The target is an SCP domain-containing protein from Rhodobacterales.

Target sequence: MNRFASFVAVTALSFVGTTAAAATCVAPANVNQLATEIAAGLNQSRRANGEAPLRFNRRLGQAAMVHACDMGVNDFFDHRGTDGSRPQTRVQSAGYNDCIVAENLAWGYPRSEQIVNGWMNSPGHRRNMLHPRIEEFGIGISQTDKGPYWVLVVGKQC

Starting minibinder: MNDDDLEEINEEELEELLNEDPRLIIVNIKRLSPTFFLIRFSFIYPDGSIKRVKIRIRLSRREYRQFVRYLKDRHPGSPILFKED

Every structure and every change in binding described here is a computer prediction, with no lab measurement behind it.

The first design swaps Leu81→Glu and is predicted to bind more weakly than the starting baseline. Leu81, on the binder's fourth strand, rests against the target's Ala106, Tyr109, Gly118, Trp119 and His125. That largely nonpolar patch is probably a poor home for a charge, though the variant cannot be placed reliably on the target.

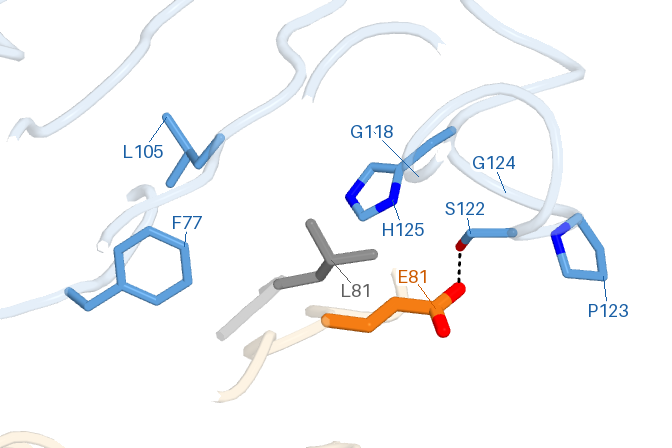
Leu81→Glu near the target's Phe77, Gly118 and His125, with the old side chain gray, the new one orange and target residues blue. Here and below, any dashes link polar atoms that lie close in one sampled model; a bond that most other predictions lack is treated as absent in the text.

Tyr70→Trp with Lys72→Tyr, both in the binder's second helix, underperforms in silico. Tyr70 touched the target's Phe7, while Lys72 formed a salt bridge with Asp75, hydrogen-bonded to Tyr149 and leaned on Trp107 and Lys146. The new binding position is uncertain, and either swap could be responsible.

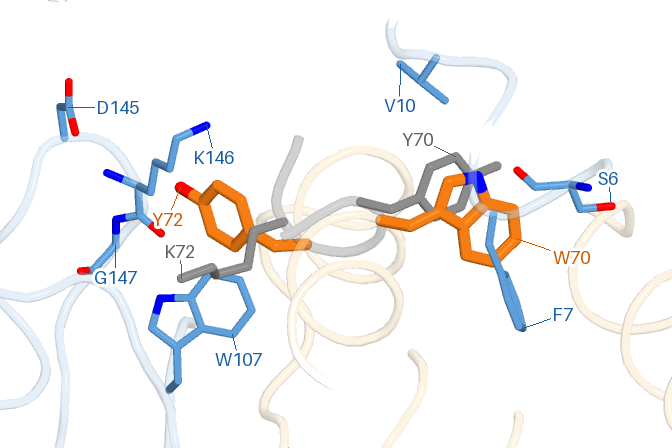
Tyr70→Trp and Lys72→Tyr with the target's Phe7, Trp107 and Lys146.

Leu18→Met, in the first helix, gives weaker predicted binding. Leu18 has no lasting contact with the target and the variant docks ambiguously, so the contacts offer no explanation.

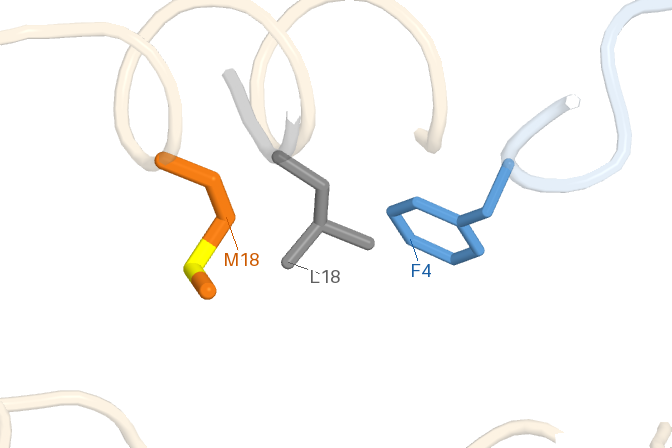
Leu18→Met with the target's Phe4.

Combining Ile57→Gly and Arg69→Gln also underperforms in silico. Ile57, on the third strand, touched the target's Phe4, and Arg69, on the second helix, paired with its Asp75. The swaps remove a hydrophobic side chain and a complementary charge. Either might matter, but no dependable pose emerges.

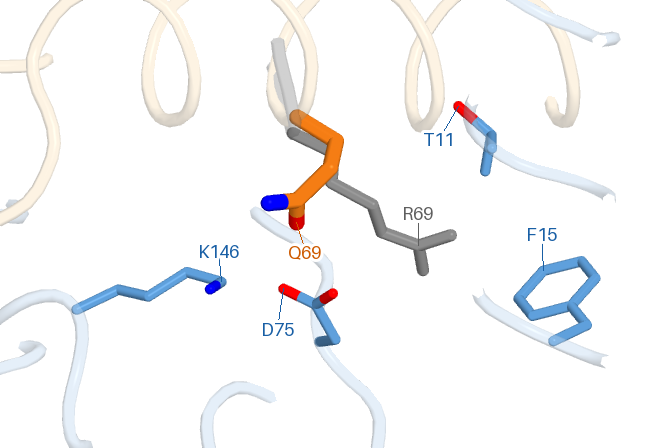
Arg69→Gln laid onto the earlier pose, with the target's Asp75 and Lys146.

With Phe67→Leu and Ile80→Pro, the binder is predicted to bind more weakly. Phe67 had no stable target contact, but Ile80 lay against the target's Phe77 and Trp107 and shared a backbone hydrogen bond with Trp107. Proline lacks a backbone NH and could disturb this strand pairing, although the variant's placement is too uncertain to say.

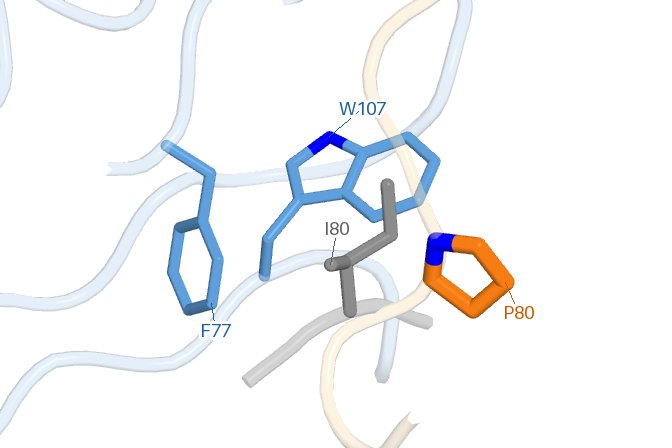
Ile80→Pro with the target's Phe77 and Trp107.

Lys72→Ile with Ser78→Arg is predicted to bind much more tightly, and both swaps enter the baseline. Ile72 gives up lysine's polar links but stays against the target's Trp107 and Lys146, whose ring and long carbon chain plausibly suit a nonpolar neighbor. In the binder's loop, Ser78 only grazed Trp107, and Arg78 finds no regular partner.

The whole binder also shifts. Its Ile29 and Leu81 now meet the target's Phe77, and Ile80 leaves Phe77 and Trp107 for Pro110. Phe82 takes over much of the patch Leu81 used to occupy. The gain may come from this rearrangement, and neither swap can claim it alone.

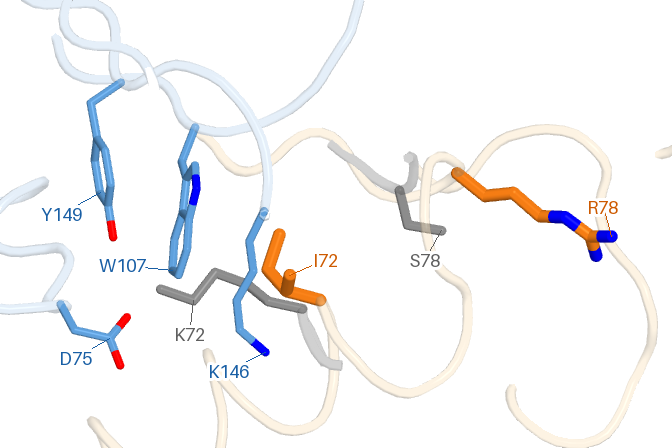
Lys72→Ile and Ser78→Arg with the target's Asp75, Trp107, Lys146 and Tyr149.

Pro79→Ile plus Lys83→Leu, both on the fourth strand, outperforms the baseline in silico and replaces it. Ile79 settles against the target's Trp107, which proline only brushed. Leu83 loses a salt bridge to the target's Asp78 but nestles among Phe77, Asp78, His79 and Leu105, keeping backbone hydrogen bonds to Leu105 and His125. Better nonpolar packing at either position could explain the improvement.

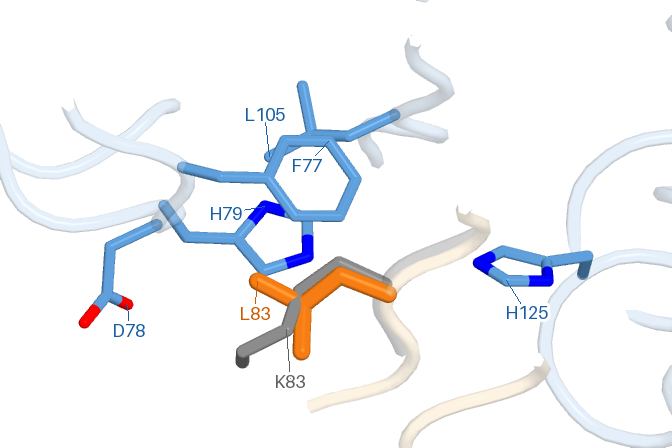
Lys83→Leu with the target's Phe77, Asp78, His79, Leu105 and His125.

Asp73→Leu together with Phe82→Trp is predicted to bind far more weakly. Leu73 still touches the target's Lys146 but cannot form aspartate's salt bridge. Phe82 sat against the target's Ala106, Ile115, Gly118 and Trp119, whereas Trp82 trades Ile115 for His125, suggesting that the larger ring fits differently.

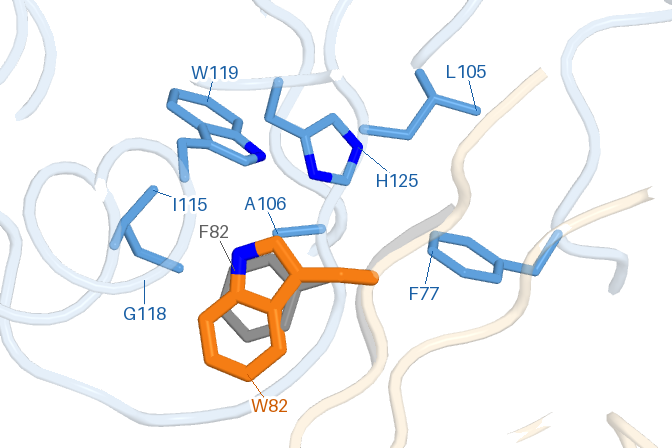
Phe82→Trp with the target's Ala106, Ile115, Gly118, Trp119 and His125.

Predicted binding also weakens with Asp73→Asn and Leu83→Gly. The salt bridge to the target's Lys146 becomes a neutral hydrogen bond. Gly83 still makes backbone hydrogen bonds, and the binder's Glu84 adds one to the target's His125, but leucine's side-chain packing is gone. Backbone bonds apparently cannot cover these losses.

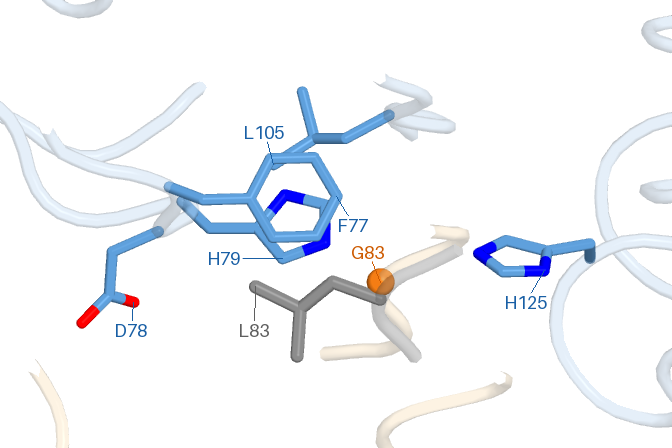
Leu83→Gly with the target's Phe77, His79, Leu105 and His125.

A design carrying Ile72→Glu and Asp85→Trp underperforms badly in silico. Glu72 touches the target's Trp107 and Lys146 as isoleucine did, bringing a charge beside the ring without gaining a salt bridge. At the binder's tail, Asp85 touched the target's His79 and paired with Arg86, while Trp85 hardly reaches either. Both changes look unfavorable.

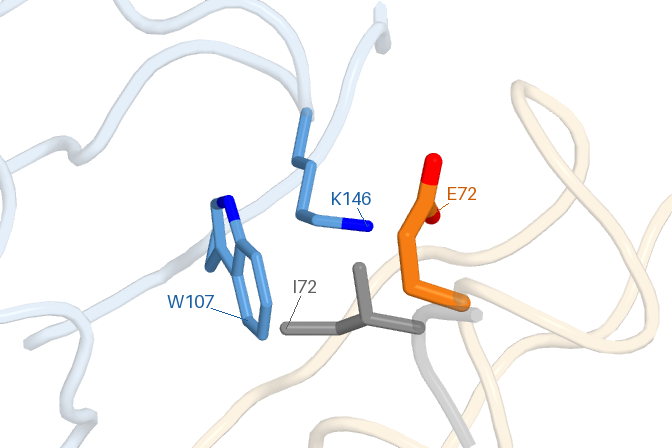
Ile72→Glu with the target's Trp107 and Lys146.

Asp73→Tyr with Leu83→Asn brings a large drop in predicted binding. Tyr73 lies on the target's Lys146 and hydrogen-bonds to Asp75, but the salt bridge is lost. Asn83 puts a polar amide against the target's nonpolar Phe77 and Leu105, and loses the backbone bond to Leu105. A new hydrogen bond from the binder's Asp85 to His79 does not appear to compensate.

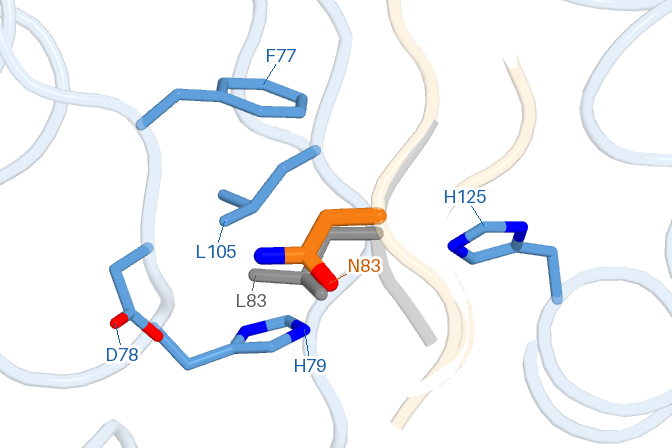
Leu83→Asn with the target's Phe77, Asp78, His79 and Leu105.

Leu18→Pro is predicted to bind more weakly. Neither residue holds on to the target, yet the binder's Leu14 and Phe67 lose the target's Phe4, and Arg58 loses a backbone hydrogen bond to Arg3. Proline may distort the first helix and act indirectly.

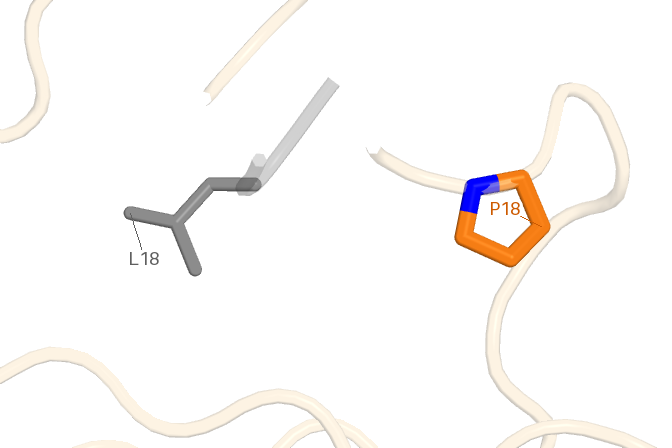
Leu18→Pro with the old binder laid onto the new pose and no target residue near enough to draw.

Phe67→Tyr outperforms in silico and becomes the baseline. Phe67 had come to rest on Phe4 and Phe7, near the target's N-terminus, but Tyr67 has no persistent target contact. The binder's Leu14, Arg58 and Tyr70 lose their contacts with that segment too. Meanwhile, its Arg65 gains a hydrogen bond to the backbone of the target's Asp75, and Asp73 adds packing against Lys146. The extra hydroxyl may favor a slightly different seating of the second helix.

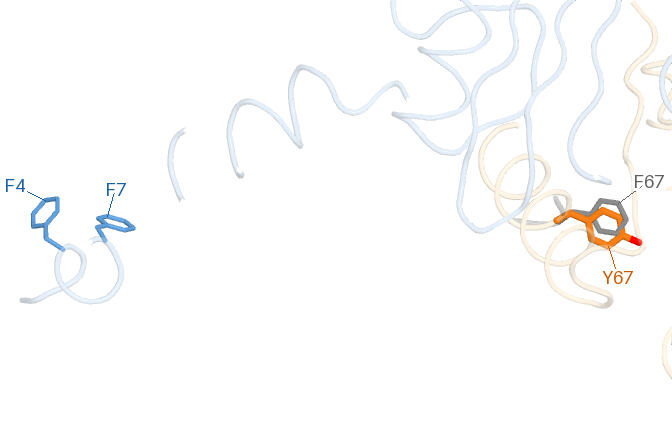
Phe67→Tyr with the target's Phe4 and Phe7.

Pairing Ile80→Val with Leu83→Glu weakens predicted binding. The smaller Val80 touches the target's Pro110 instead of Tyr109. Glu83 still reaches Phe77 and His79, but places a negative charge near the target's Asp78. That repulsion is a plausible cost, even though the binder's Asp85 picks up His79 and a salt bridge to Arg86.

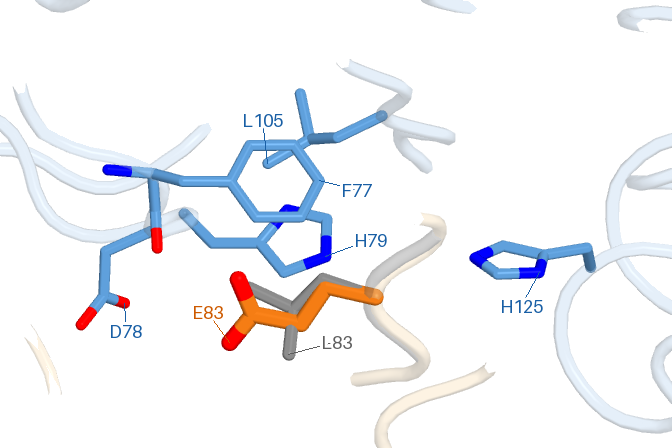
Leu83→Glu, with the old binder laid onto the new pose, beside the target's Phe77, Asp78 and His79.

Ile72→Phe and Leu83→Lys together are predicted to bind much more weakly. Phe72 keeps the target's Trp107 and Lys146 as neighbors, and Lys83 recovers its salt bridge to Asp78 while no longer packing against His79. However, the binder's Asp73 loses its hold on Lys146, salt bridge included, and Arg69 stops packing against Asp75. A loosened second helix may outweigh the restored charge pair.

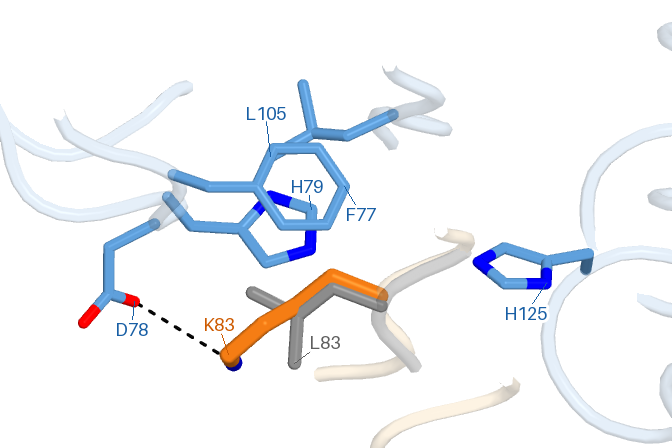
Leu83→Lys with the target's Phe77, Asp78, His79 and Leu105.

Arg40→His with Phe82→Trp falls far below the baseline in silico. Arg40, on the second strand, only skimmed the target's Asn121 to Pro123, and His40 makes no regular contact. Trp82 again exchanges the target's Ile115 for His125. Some packing appears elsewhere, but the binder's Asn28, Arg65 and Val68 lose their links to Ser122, Asp75 and Trp107, respectively. Two large drops involving Trp82 suggest it is too bulky, though it is never tested alone.

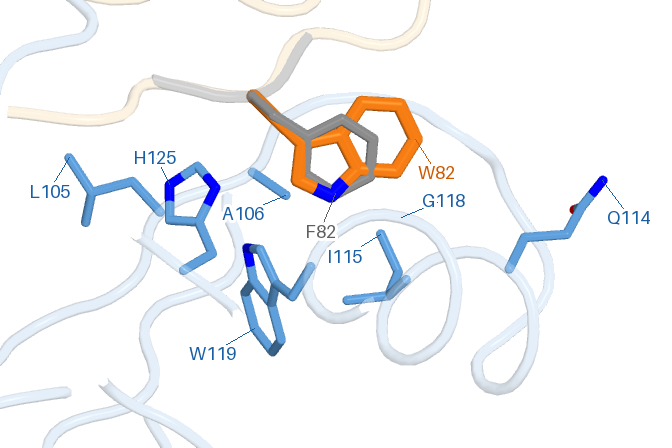
Phe82→Trp with the target's Ala106, Ile115, Trp119 and His125.

Ile72→Tyr with Leu83→Ile leaves predicted binding about unchanged, so the baseline stays. Tyr72 covers the target's Trp107, Gly108 and Lys146 and hydrogen-bonds to the Lys146 backbone, while the binder's Asp73 stops packing against that lysine. Ile83 remains on Phe77 and Asp78, trading packing with His79 for Leu105. An aromatic ring can evidently fit at position 72 in this combination.

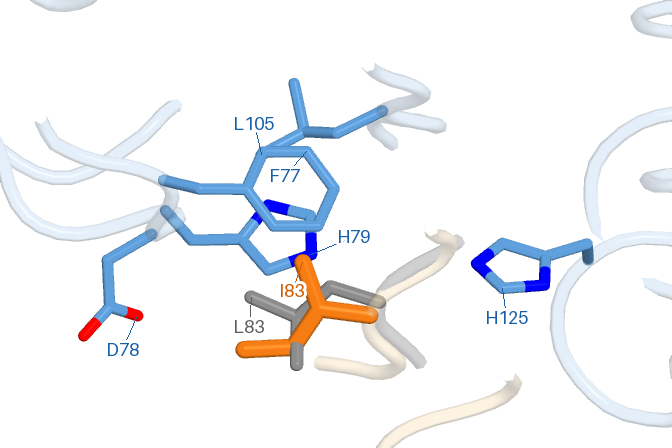
Leu83→Ile with the target's Phe77, Asp78, His79 and Leu105.

Arg31→Gln plus Leu81→Pro is predicted to bind far more weakly. Gln31, on the first strand, loses arginine's salt bridge to the target's Asp78. Pro81 retains leucine's contacts with Phe77 and Trp107, including a backbone hydrogen bond to Trp107. The binder's Asp85 gains contact with His79, while Asp73 stops packing against Lys146. The missing charge pair or strain from proline could each contribute.

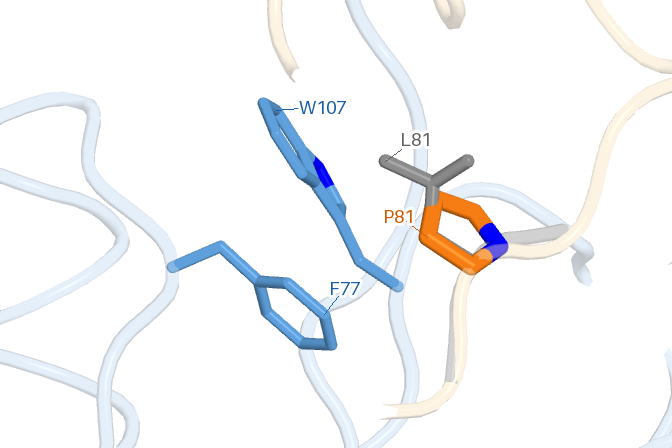
Leu81→Pro with the target's Phe77 and Trp107.

The best design overall carries Phe67→Tyr, Lys72→Ile, Ser78→Arg, Pro79→Ile and Lys83→Leu. It is predicted to bind much more tightly than the starting minibinder, with a confidently modelled interface.

Final sequence: MNDDDLEEINEEELEELLNEDPRLIIVNIKRLSPTFFLIRFSFIYPDGSIKRVKIRIRLSRREYRQYVRYLIDRHPGRIILFLED

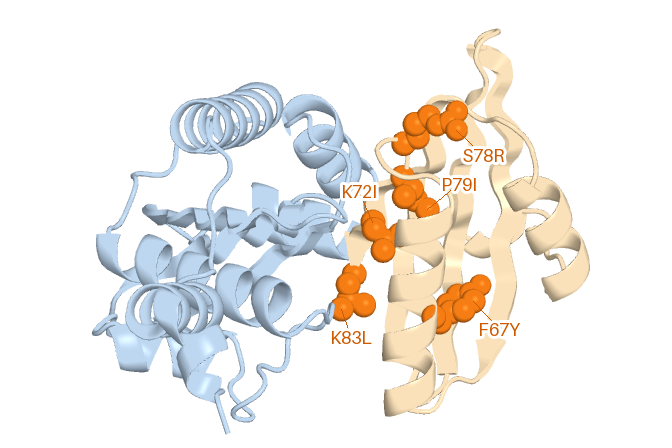
The final complex, with the target pale blue, the binder pale orange and side chains changed from the start as orange spheres.

For this target, the predictions favor a hydrophobic fourth strand anchored by backbone hydrogen bonds. The binder's Ile80 meets the target's Tyr109, Leu81 meets Phe77 and Trp107, and Phe82 fills the patch formed by Ala106, Ile115, Gly118 and Trp119. Position 83, beside the target's Phe77 and Asp78, does best with leucine or isoleucine.

On the second helix, the favored design sets Val68 and Ile72 against the target's Trp107. Tyrosine at 72 looks tolerable alongside Ile83, and tyrosine beats phenylalanine at 67, despite the lost contacts with the target's N-terminus. Complementary charges surround this core: the binder's Arg31, Arg69 and Asp73 pair with the target's Asp78, Asp75 and Lys146, respectively.

The predictions argue against breaking those pairs, replacing Leu18, or introducing proline at 80 or 81, glutamate at 72 or 81, tryptophan at 82, or glycine or a polar side chain at 83. Most of these warnings come from paired swaps, so each one's individual weight remains uncertain.